# Swaps in a nanobody against arsenate reductase

The target was arsenate reductase from *Loigolactobacillus*, possibly a single domain of it: MMIQMYFHTSDPAKNKMARWFQQHQISLQSRNILRQPLTRPEIKHLFLMTANGSDDLLAKRSKATQALALDLEKLSFNQLVALIQKHPQILKNPIVFDDRSLLTGFNLEKVGVFIPQKQRKKERRSLFDQLYSAELI

The starting nanobody, numbered sequentially rather than by an antibody scheme, was: QVQLQESGGGLVQAGGSLRLSCAASGTVSNIVSSGWYRQAPGKEREFVATISRSGRTFYADSVKGRFTISRDNAKNTVYLQMNSLKPEDTAVYYCAVIVITDTFKEYWGQGTQVTVSS

In silico complex, binder last:
Amino acid sequence: MMIQMYFHTSDPAKNKMARWFQQHQISLQSRNILRQPLTRPEIKHLFLMTANGSDDLLAKRSKATQALALDLEKLSFNQLVALIQKHPQILKNPIVFDDRSLLTGFNLEKVGVFIPQKQRKKERRSLFDQLYSAELI
Amino acid sequence: QVQLQESGGGLVQAGGSLRLSCAASGTVSNIVSSGWYRQAPGKEREFVATISRSGRTFYADSVKGRFTISRDNAKNTVYLQMNSLKPEDTAVYYCAVIVITDTFKEYWGQGTQVTVSS
């Protein structure tokens, strides 16, 4: 149940993501996928987490992706996995996921799905205790 | 298992034109992208132009509008038409291809010299 963040670039989106998790005191396991490359099973797992496959995972309009001049839509799944393993810079940055949710890029409206339910319940209970104590006279 | 042979380099005056050719042989059916790169003395190799299997092209800003990459599939040959050449275009030009099977591989030619005199 550990939340993972894959990144290949320390850009504003990656920095905002890391800061958000730190501010909410949510543990985040970060991995620079240029230094510790993804395995093929790890790449395949990302695809299983997506609704729209390569549209969700790939930065298709980035200069890095376009300079390769690849017809991404014509690659087989195994070819696409091999490409991502060799050139992880074609992925959107960052990618954050746990066993239920995956988010690419920083999106303040969506990132809240990673707040644990126990933490939400504890915060609500603590607020209730404060209000109850303040109303006792 | 892909061999690349560049040709068409040489000496040309500024403002002139050259056409580079890159003939591929061997297991060419798996080539998914082809391109041209160049390296001037004392500089790092830089991207020039690429073309996908379907004919999509991408160019470095420094050559856009002057250079054109094209391909003849029957000959397994990629071309770089270089117009309005400048002394700054002087370099060794390399052909490269990308092959993706179960692995990603890049194949490179030995290079051809282009010299643009003022």
């Amino acid at each position: 149940m550990m939340i993972q963040m894959y990144f290949h670039t320390s850009d504003p989106a990656k920095n905002k993501m890391a800061r958000w998790f730190q501010q909410h005191q949510i543990s985040l396991q970060s991995r620079n996928i240029l230094r510790q490359p993804l395995t093929r099973p790890e790449i395949k797992h990302l695809f299983l987490m997506t609704a729209n496959g390569s549209d969700d995972l790939l930065a298709k309009r980035s200069k890095a992706t376009q300079a390769l001049a690849l017809d991404l839509e014509k690659l087989s799944f195994n070819q696409l996995v091999a490409l991502i393993q060799k050139h992880p810079q074609i992925l959107k940055n960052p990618i954050v996921f746990d066993d239920r949710s995956l988010l690419t890029g920083f999106n303040l409206e969506k990132v809240g799905v990673f707040i644990p339910q126990k933490q939400r319940k504890k915060e609500r209970r603590s607020l209730f205790d404060q209000l109850y104590s303040a109303e006792l006279i | 298992q892909v061999q690349l042979q560049e040709s068409g380099g040489g000496l040309v005056q500024a403002g002139g034109s050259l056409r580079l050719s890159c003939a591929a042989s061997g297991t060419v059916s798996n080539i998914v992208s082809s391109g041209w790169y160049r390296q001037a003395p004392g500089k790092e190799r830089e991207f020039v132009a690429t073309i996908s299997r379907s004919g999509r092209t991408f160019y470095a800003d420094s050559v856009k509008g002057r250079f054109t990459i094209s391909r003849d599939n029957a000959k397994n040959t990629v071309y770089l038409q270089m117009n309005s050449l400048k002394p700054e275009d002087t370099a060794v030009y390399y052909c490269a291809v990308i092959v993706i099977t179960d692995t990603f591989k890049e194949y490179w030619g030995q290079g051809t010299q282009v010299t643009v005199s003022s």

All structures and binding effects described here, however plausible, were computed rather than measured.

## Trial 1: S33T+I51Y

The starting design was the first template, the running best on which each trial was built. Its CDR1 residue S33 hydrogen-bonded to the backbone of target L68 and A69, while I51 in CDR2 only grazed A69. S33T+I51Y gave a much poorer predicted binder.

The variant could not be placed reliably on the target. Threonine keeps a hydroxyl, so crowding by its extra methyl or by the large tyrosine was a possible cause.

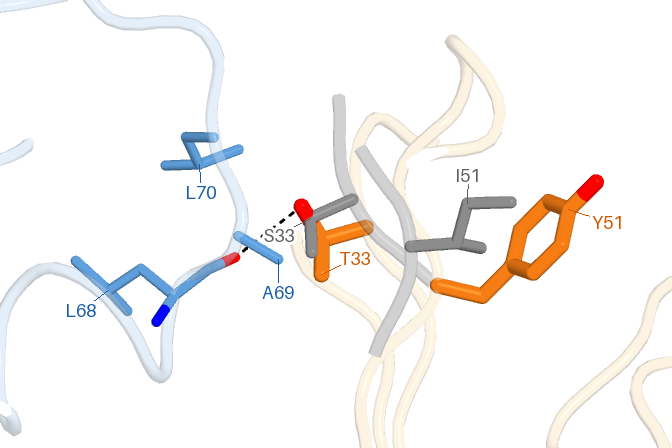
S33T+I51Y beside target L68, A69 and L70, with old side chains gray, new ones orange and target residues blue. Here and below, any dashes link polar atoms that lie close in one sampled model; the text follows the consensus of the predictions, so the two can differ.

## Trial 2: R56N+T103S+F104Y

Binder R56 in CDR2 formed salt bridges with target D71 and E73. In CDR3, T103 brushed target R40 and A82, and F104 rested against L83, K86 and H87. Together, the three swaps were predicted to improve binding, and the variant became the template.

Y104 kept the ring's packing and added a hydrogen bond to target H87, a plausible but unproven source of the gain. S103 stayed peripheral. N56 only skimmed target A69 and D71, so the salt bridges appeared dispensable. Elsewhere, binder I100 lost its packing against target L70.

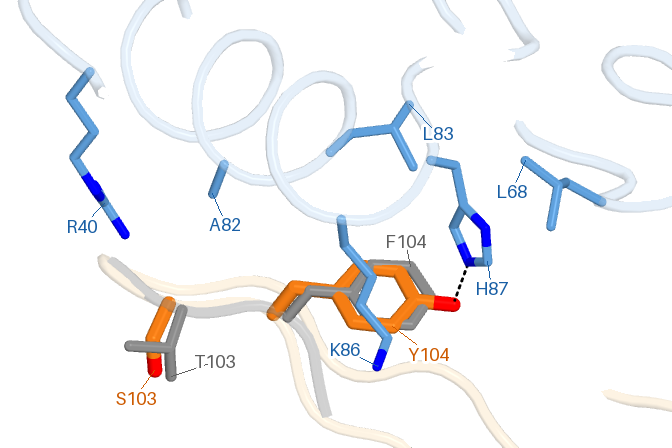
T103S+F104Y with target R40, A82, L83, K86 and H87.

## Trial 3: F58N+S103F

The ring of binder F58 in CDR2 lay against target Q66 and A69, and binder S103 lightly touched target R40 and A82. F58N+S103F was predicted to impair binding greatly and was dropped.

N58 still met target Q66 and hydrogen-bonded to its backbone, while F103 merely grazed target A82. Binder S52 gained packing against target L70, but binder S33 lost its bond to the A69 backbone. The new polar contact probably could not replace a broad aromatic surface, although F103 may have contributed.

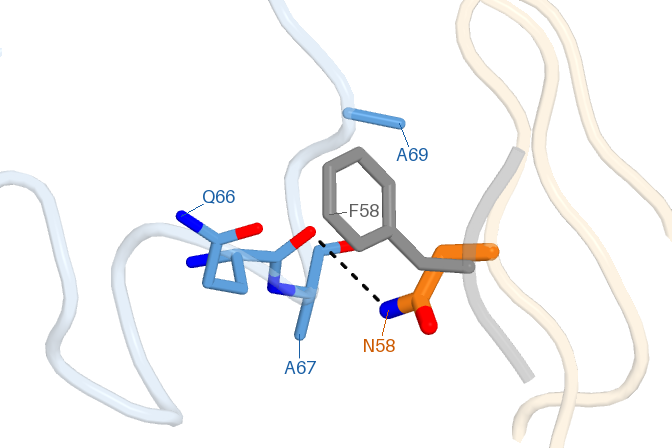
F58N beside target Q66, A67 and A69.

## Trial 4: F58N+K105E

Binder F58, packed against target Q66 and A69, was swapped this time alongside CDR3 residue K105, which had no stable target contact. The result was a far poorer predicted binder, leaving the template unchanged.

N58 again bonded to the backbone of target Q66, and binder S33 again lost its bond to target A69. E105 made no lasting contact. Similar losses with different partner swaps pointed to F58N, suggesting that the ring helped seat this stretch of the target against S33.

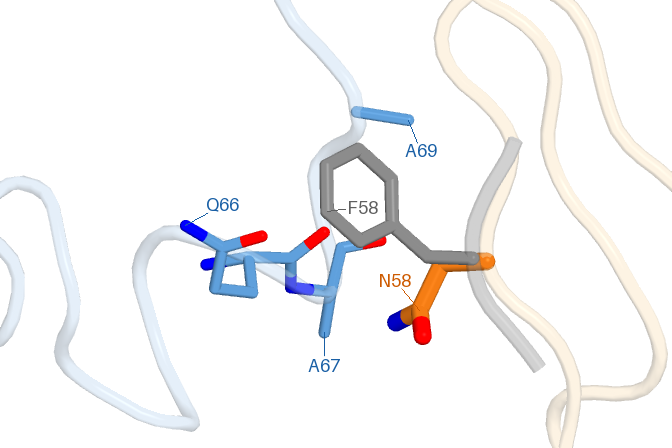
F58N with target Q66, A67 and A69.

## Trial 5: T50L+F58Y

In CDR2, binder T50 packed against target A67 and hydrogen-bonded to its backbone, while binder F58 covered target Q66 and A69. Predicted binding was severely impaired by T50L+F58Y, and neither swap was kept.

No dependable binding pose emerged. Both swaps added bulk where the nanobody already lay close to the target, so crowding was a reasonable explanation.

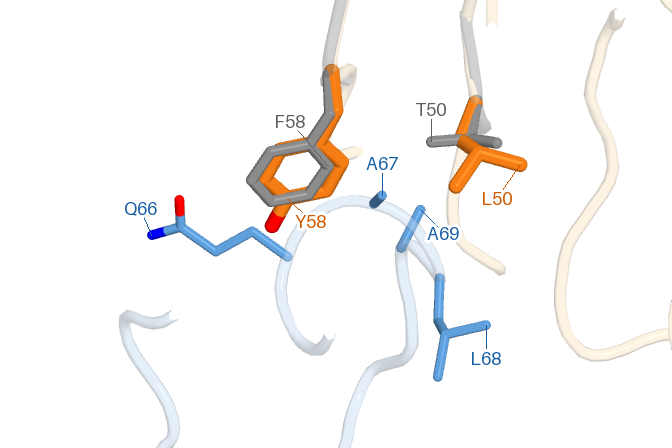
T50L+F58Y overlaid on the template's pose, with target Q66, A67, L68 and A69.

## Trial 6: I100F+T101V

Binder I100 in CDR3 nestled against target Q79 and L83, and its backbone hydrogen-bonded to Q79. Its neighbor T101 only brushed Q79. I100F+T101V made a much poorer predicted binder and was discarded.

F100 packed against target L75, Q79 and L83, and both new residues bonded to Q79 through their backbones. However, binder D102 lost its backbone hydrogen bond to target R40. The larger ring may have nudged CDR3 out of place, but the contacts did not fully explain so large a loss.

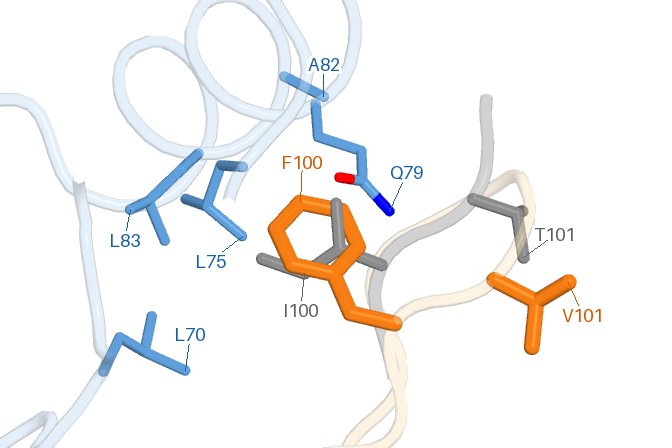
I100F+T101V among target L70, L75, Q79, A82 and L83.

## Trial 7: F58N+I100Y+D102N

Binder F58 contacted target Q66 and A69, binder I100 met target Q79 and L83, and the backbone of binder D102 bonded to target R40. Swapping all three was predicted to impair binding sharply, so the template stood.

The modelled complex was too uncertain to show contacts. F58N and a ring at position 100 had each appeared in earlier losses, so little could be inferred about D102N.

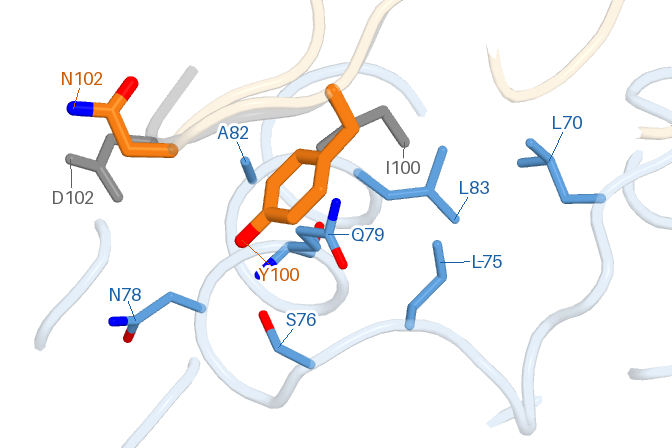
I100Y+D102N laid onto the template's pose, near target L75, N78, Q79 and L83.

## Trial 8: S33K+S52Y

Binder S33 bonded to the backbone of target L68 and A69 and leaned on L70. Binder S52 in CDR2 sat against target A69 and hydrogen-bonded to D71. With S33K+S52Y, the nanobody was a far poorer predicted binder, and the pair was set aside.

No convincing placement was found. Both serines lay close to the target, probably leaving too little room for a long lysine or a bulky tyrosine.

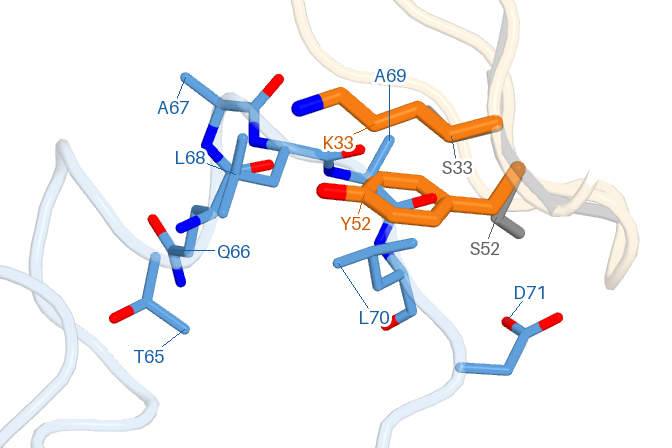
S33K+S52Y superimposed on the template's pose, along target T65 through D71.

## Trial 9: R53H+I100M

Binder R53 in CDR2 made only glancing contact with target D71, whereas binder I100 packed against target Q79 and L83 and bonded to Q79 through its backbone. R53H+I100M yielded a poorer predicted binder and was not carried forward.

H53 remained marginal. M100 kept the packing against Q79 but lost L83 and the hydrogen bond, while binder T101 gained a backbone bond to Q79. Flexible methionine may have fitted this hydrophobic patch less snugly than branched isoleucine.

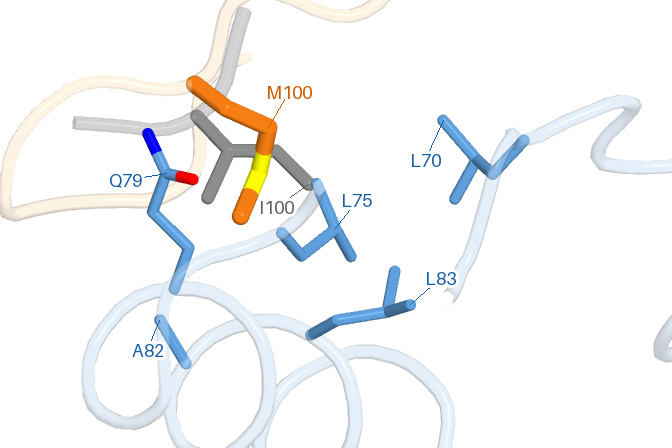
I100M with target L70, L75, Q79, A82 and L83.

## Trial 10: S33I+S54G+D102N

All three binder residues made hydrogen bonds: S33 to the backbone of target L68 and A69, S54 to target D71 through side chain and backbone, and D102 to target R40 through its backbone. The swaps were predicted to impair binding heavily, and none was retained.

The variant had no trustworthy pose. Removing two hydroxyls that held the target's L68–D71 stretch was a likely reason, though the individual effects could not be separated.

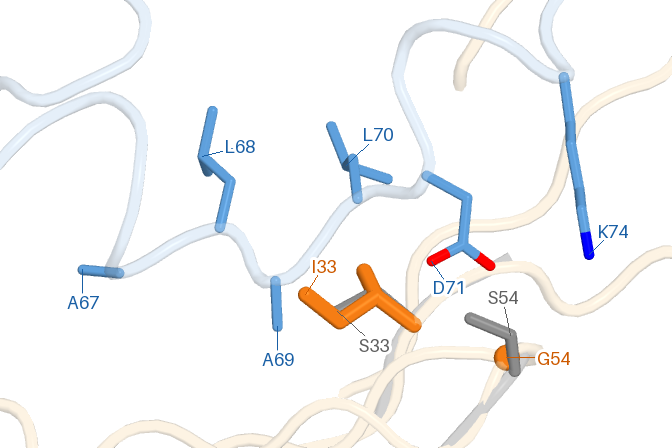
S33I+S54G placed on the template's pose, beside target L68, A69, L70 and D71.

## Trial 11: N30L+V32E

In CDR1, binder N30 had no consistent target contact, and binder V32 lay against target L70. N30L+V32E produced a better predicted binder, which became the template.

L30 also made no steady contact, and E32 only brushed target A69, L70, L75 and Q79. Binder I100 regained its packing against L70. Replacing the valine may have let I100 settle into that patch, but the new residues' own contacts did not explain the gain.

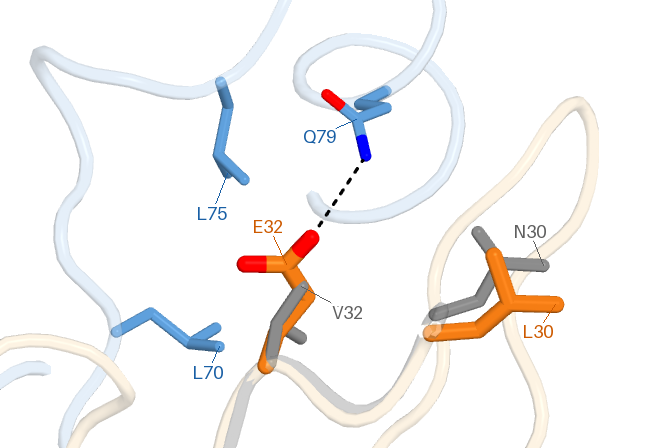
N30L+V32E with target L70, L75 and Q79.

## Trial 12: N56F+I100Y+T101K

Binder I100 now packed against target L70, L75, Q79 and L83. Binder N56 grazed target A69 and D71, and binder T101 grazed target N78 and Q79. A much poorer predicted binder resulted from the three swaps, and the template stayed as it was.

The variant's position on the target was unresolved. Every trial with a ring at position 100 had brought a large loss, suggesting poor fit there, although other swaps always came with it.

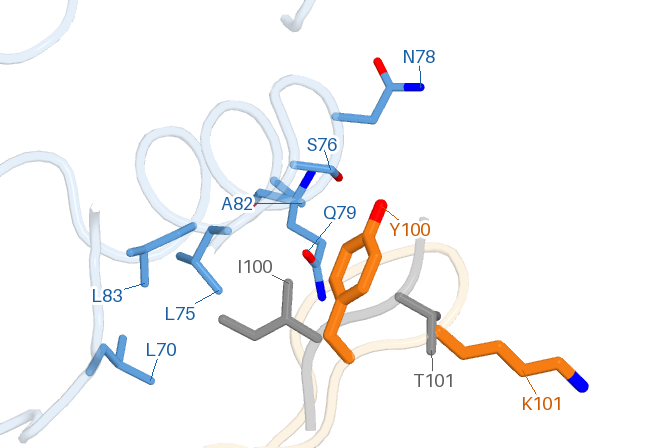
I100Y+T101K overlaid on the template's pose, with target L70, L75, N78, Q79 and L83.

## Trial 13: S33A+F58L

Binder S33 held the backbone of target L68 and A69 and touched L70, while binder F58 now rested on target Q66 and A67. S33A+F58L was predicted to impair binding greatly and was dropped.

The nanobody shifted on the target. A33, lacking a hydroxyl, only skimmed target A69 and L70, and L58 packed against target A67 and A69. Binder F47 lost its packing against A67, T50 its hydrogen bond to A67, and S52 its packing against A69. The serine and the ring probably helped position this whole face together.

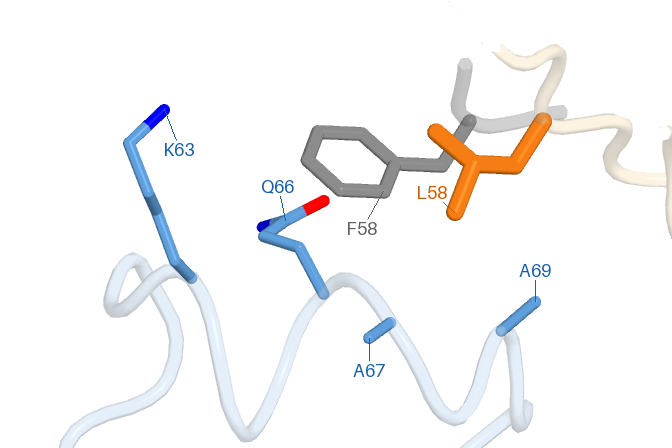
F58L near target K63, Q66, A67 and A69.

## Trial 14: T50A+K105Y

Binder T50 touched target A67 and hydrogen-bonded to its backbone, while binder K105 had no stable partner on the target. T50A+K105Y was predicted to improve binding, and both swaps entered the template.

A50 only lightly touched target A67 and A69, and Y105 made no steady contact, so no new interaction explained the gain. Given the loss in the trial containing T50L, small size may have mattered more at position 50 than the hydrogen bond. An indirect effect of Y105 remained possible.

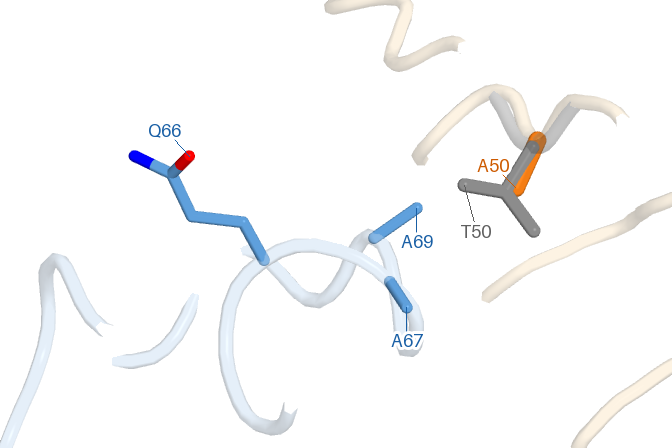
T50A beside target Q66, A67 and A69.

## Trial 15: S33N+S52D+D102R

Binder S33 bonded to the backbone of target L68 and A69, binder S52 to target D71, and the backbone of binder D102 to target R40. The triple swap gave a far poorer predicted binder and was not kept.

No reliable complex was obtained. Charge repulsion was plausible, since the swaps would put an aspartate near target D71 and an arginine near target R40. Asparagine may also have been too large for position 33.

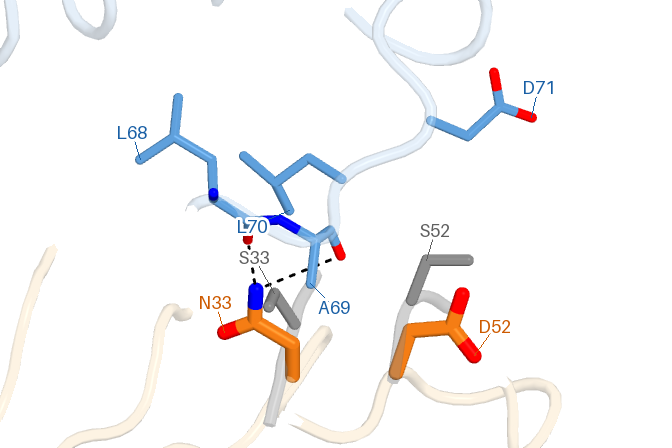
S33N+S52D laid onto the template's pose, with target L68, A69, L70 and D71.

## Final design: N30L+V32E+T50A+R56N+T103S+F104Y+K105Y

The template from trial 14 was the best overall, a far better predicted binder than the start, with a confidently modelled interface.

Its sequence was: QVQLQESGGGLVQAGGSLRLSCAASGTVSLIESSGWYRQAPGKEREFVAAISRSGNTFYADSVKGRFTISRDNAKNTVYLQMNSLKPEDTAVYYCAVIVITDSYYEYWGQGTQVTVSS

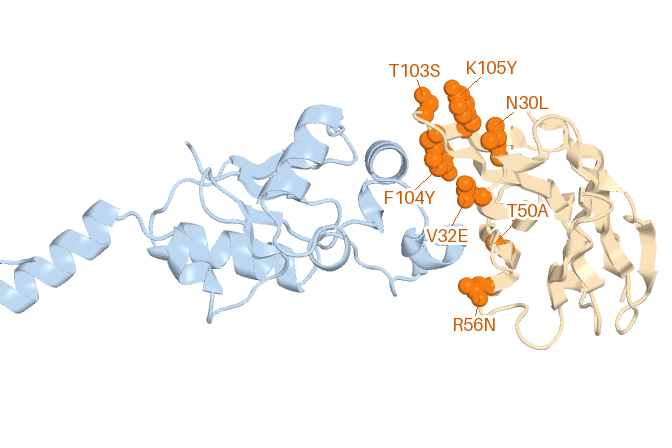
The final complex, with the target pale blue, the binder pale orange and side chains that differ from the start as orange spheres.

## What the predictions favored

No swap was tested alone, so these preferences were inferred from combinations.

Along the target's Q66–D71 stretch, the predictions favored serines at binder positions 33, 52 and 54. S33 bonded to the target backbone, and the other two to D71. Every replacement of S33, whether smaller, larger or still polar, accompanied a large loss. Nearby, phenylalanine was favored at binder position 58 and a small alanine at 50. In the final model, framework F47 packed against target A67, and framework D61 formed a salt bridge with target K63.

On the patch formed by target L70, L75, Q79 and L83, isoleucine was favored at binder position 100. Binder Y104 supplied a ring against target L83, K86 and H87, plus a hydrogen bond to H87. The backbone of binder D102 held target R40. In the final model, binder E32 also bonded to target Q79, and binder I98 packed against target L68.

The predictions tolerated losing the salt bridges of binder R56 and the hydrogen bond of T50. They argued against replacing the three serines, adding bulk at 50, removing the ring at 58, putting a ring or methionine at 100, or placing like charges beside target D71 and R40.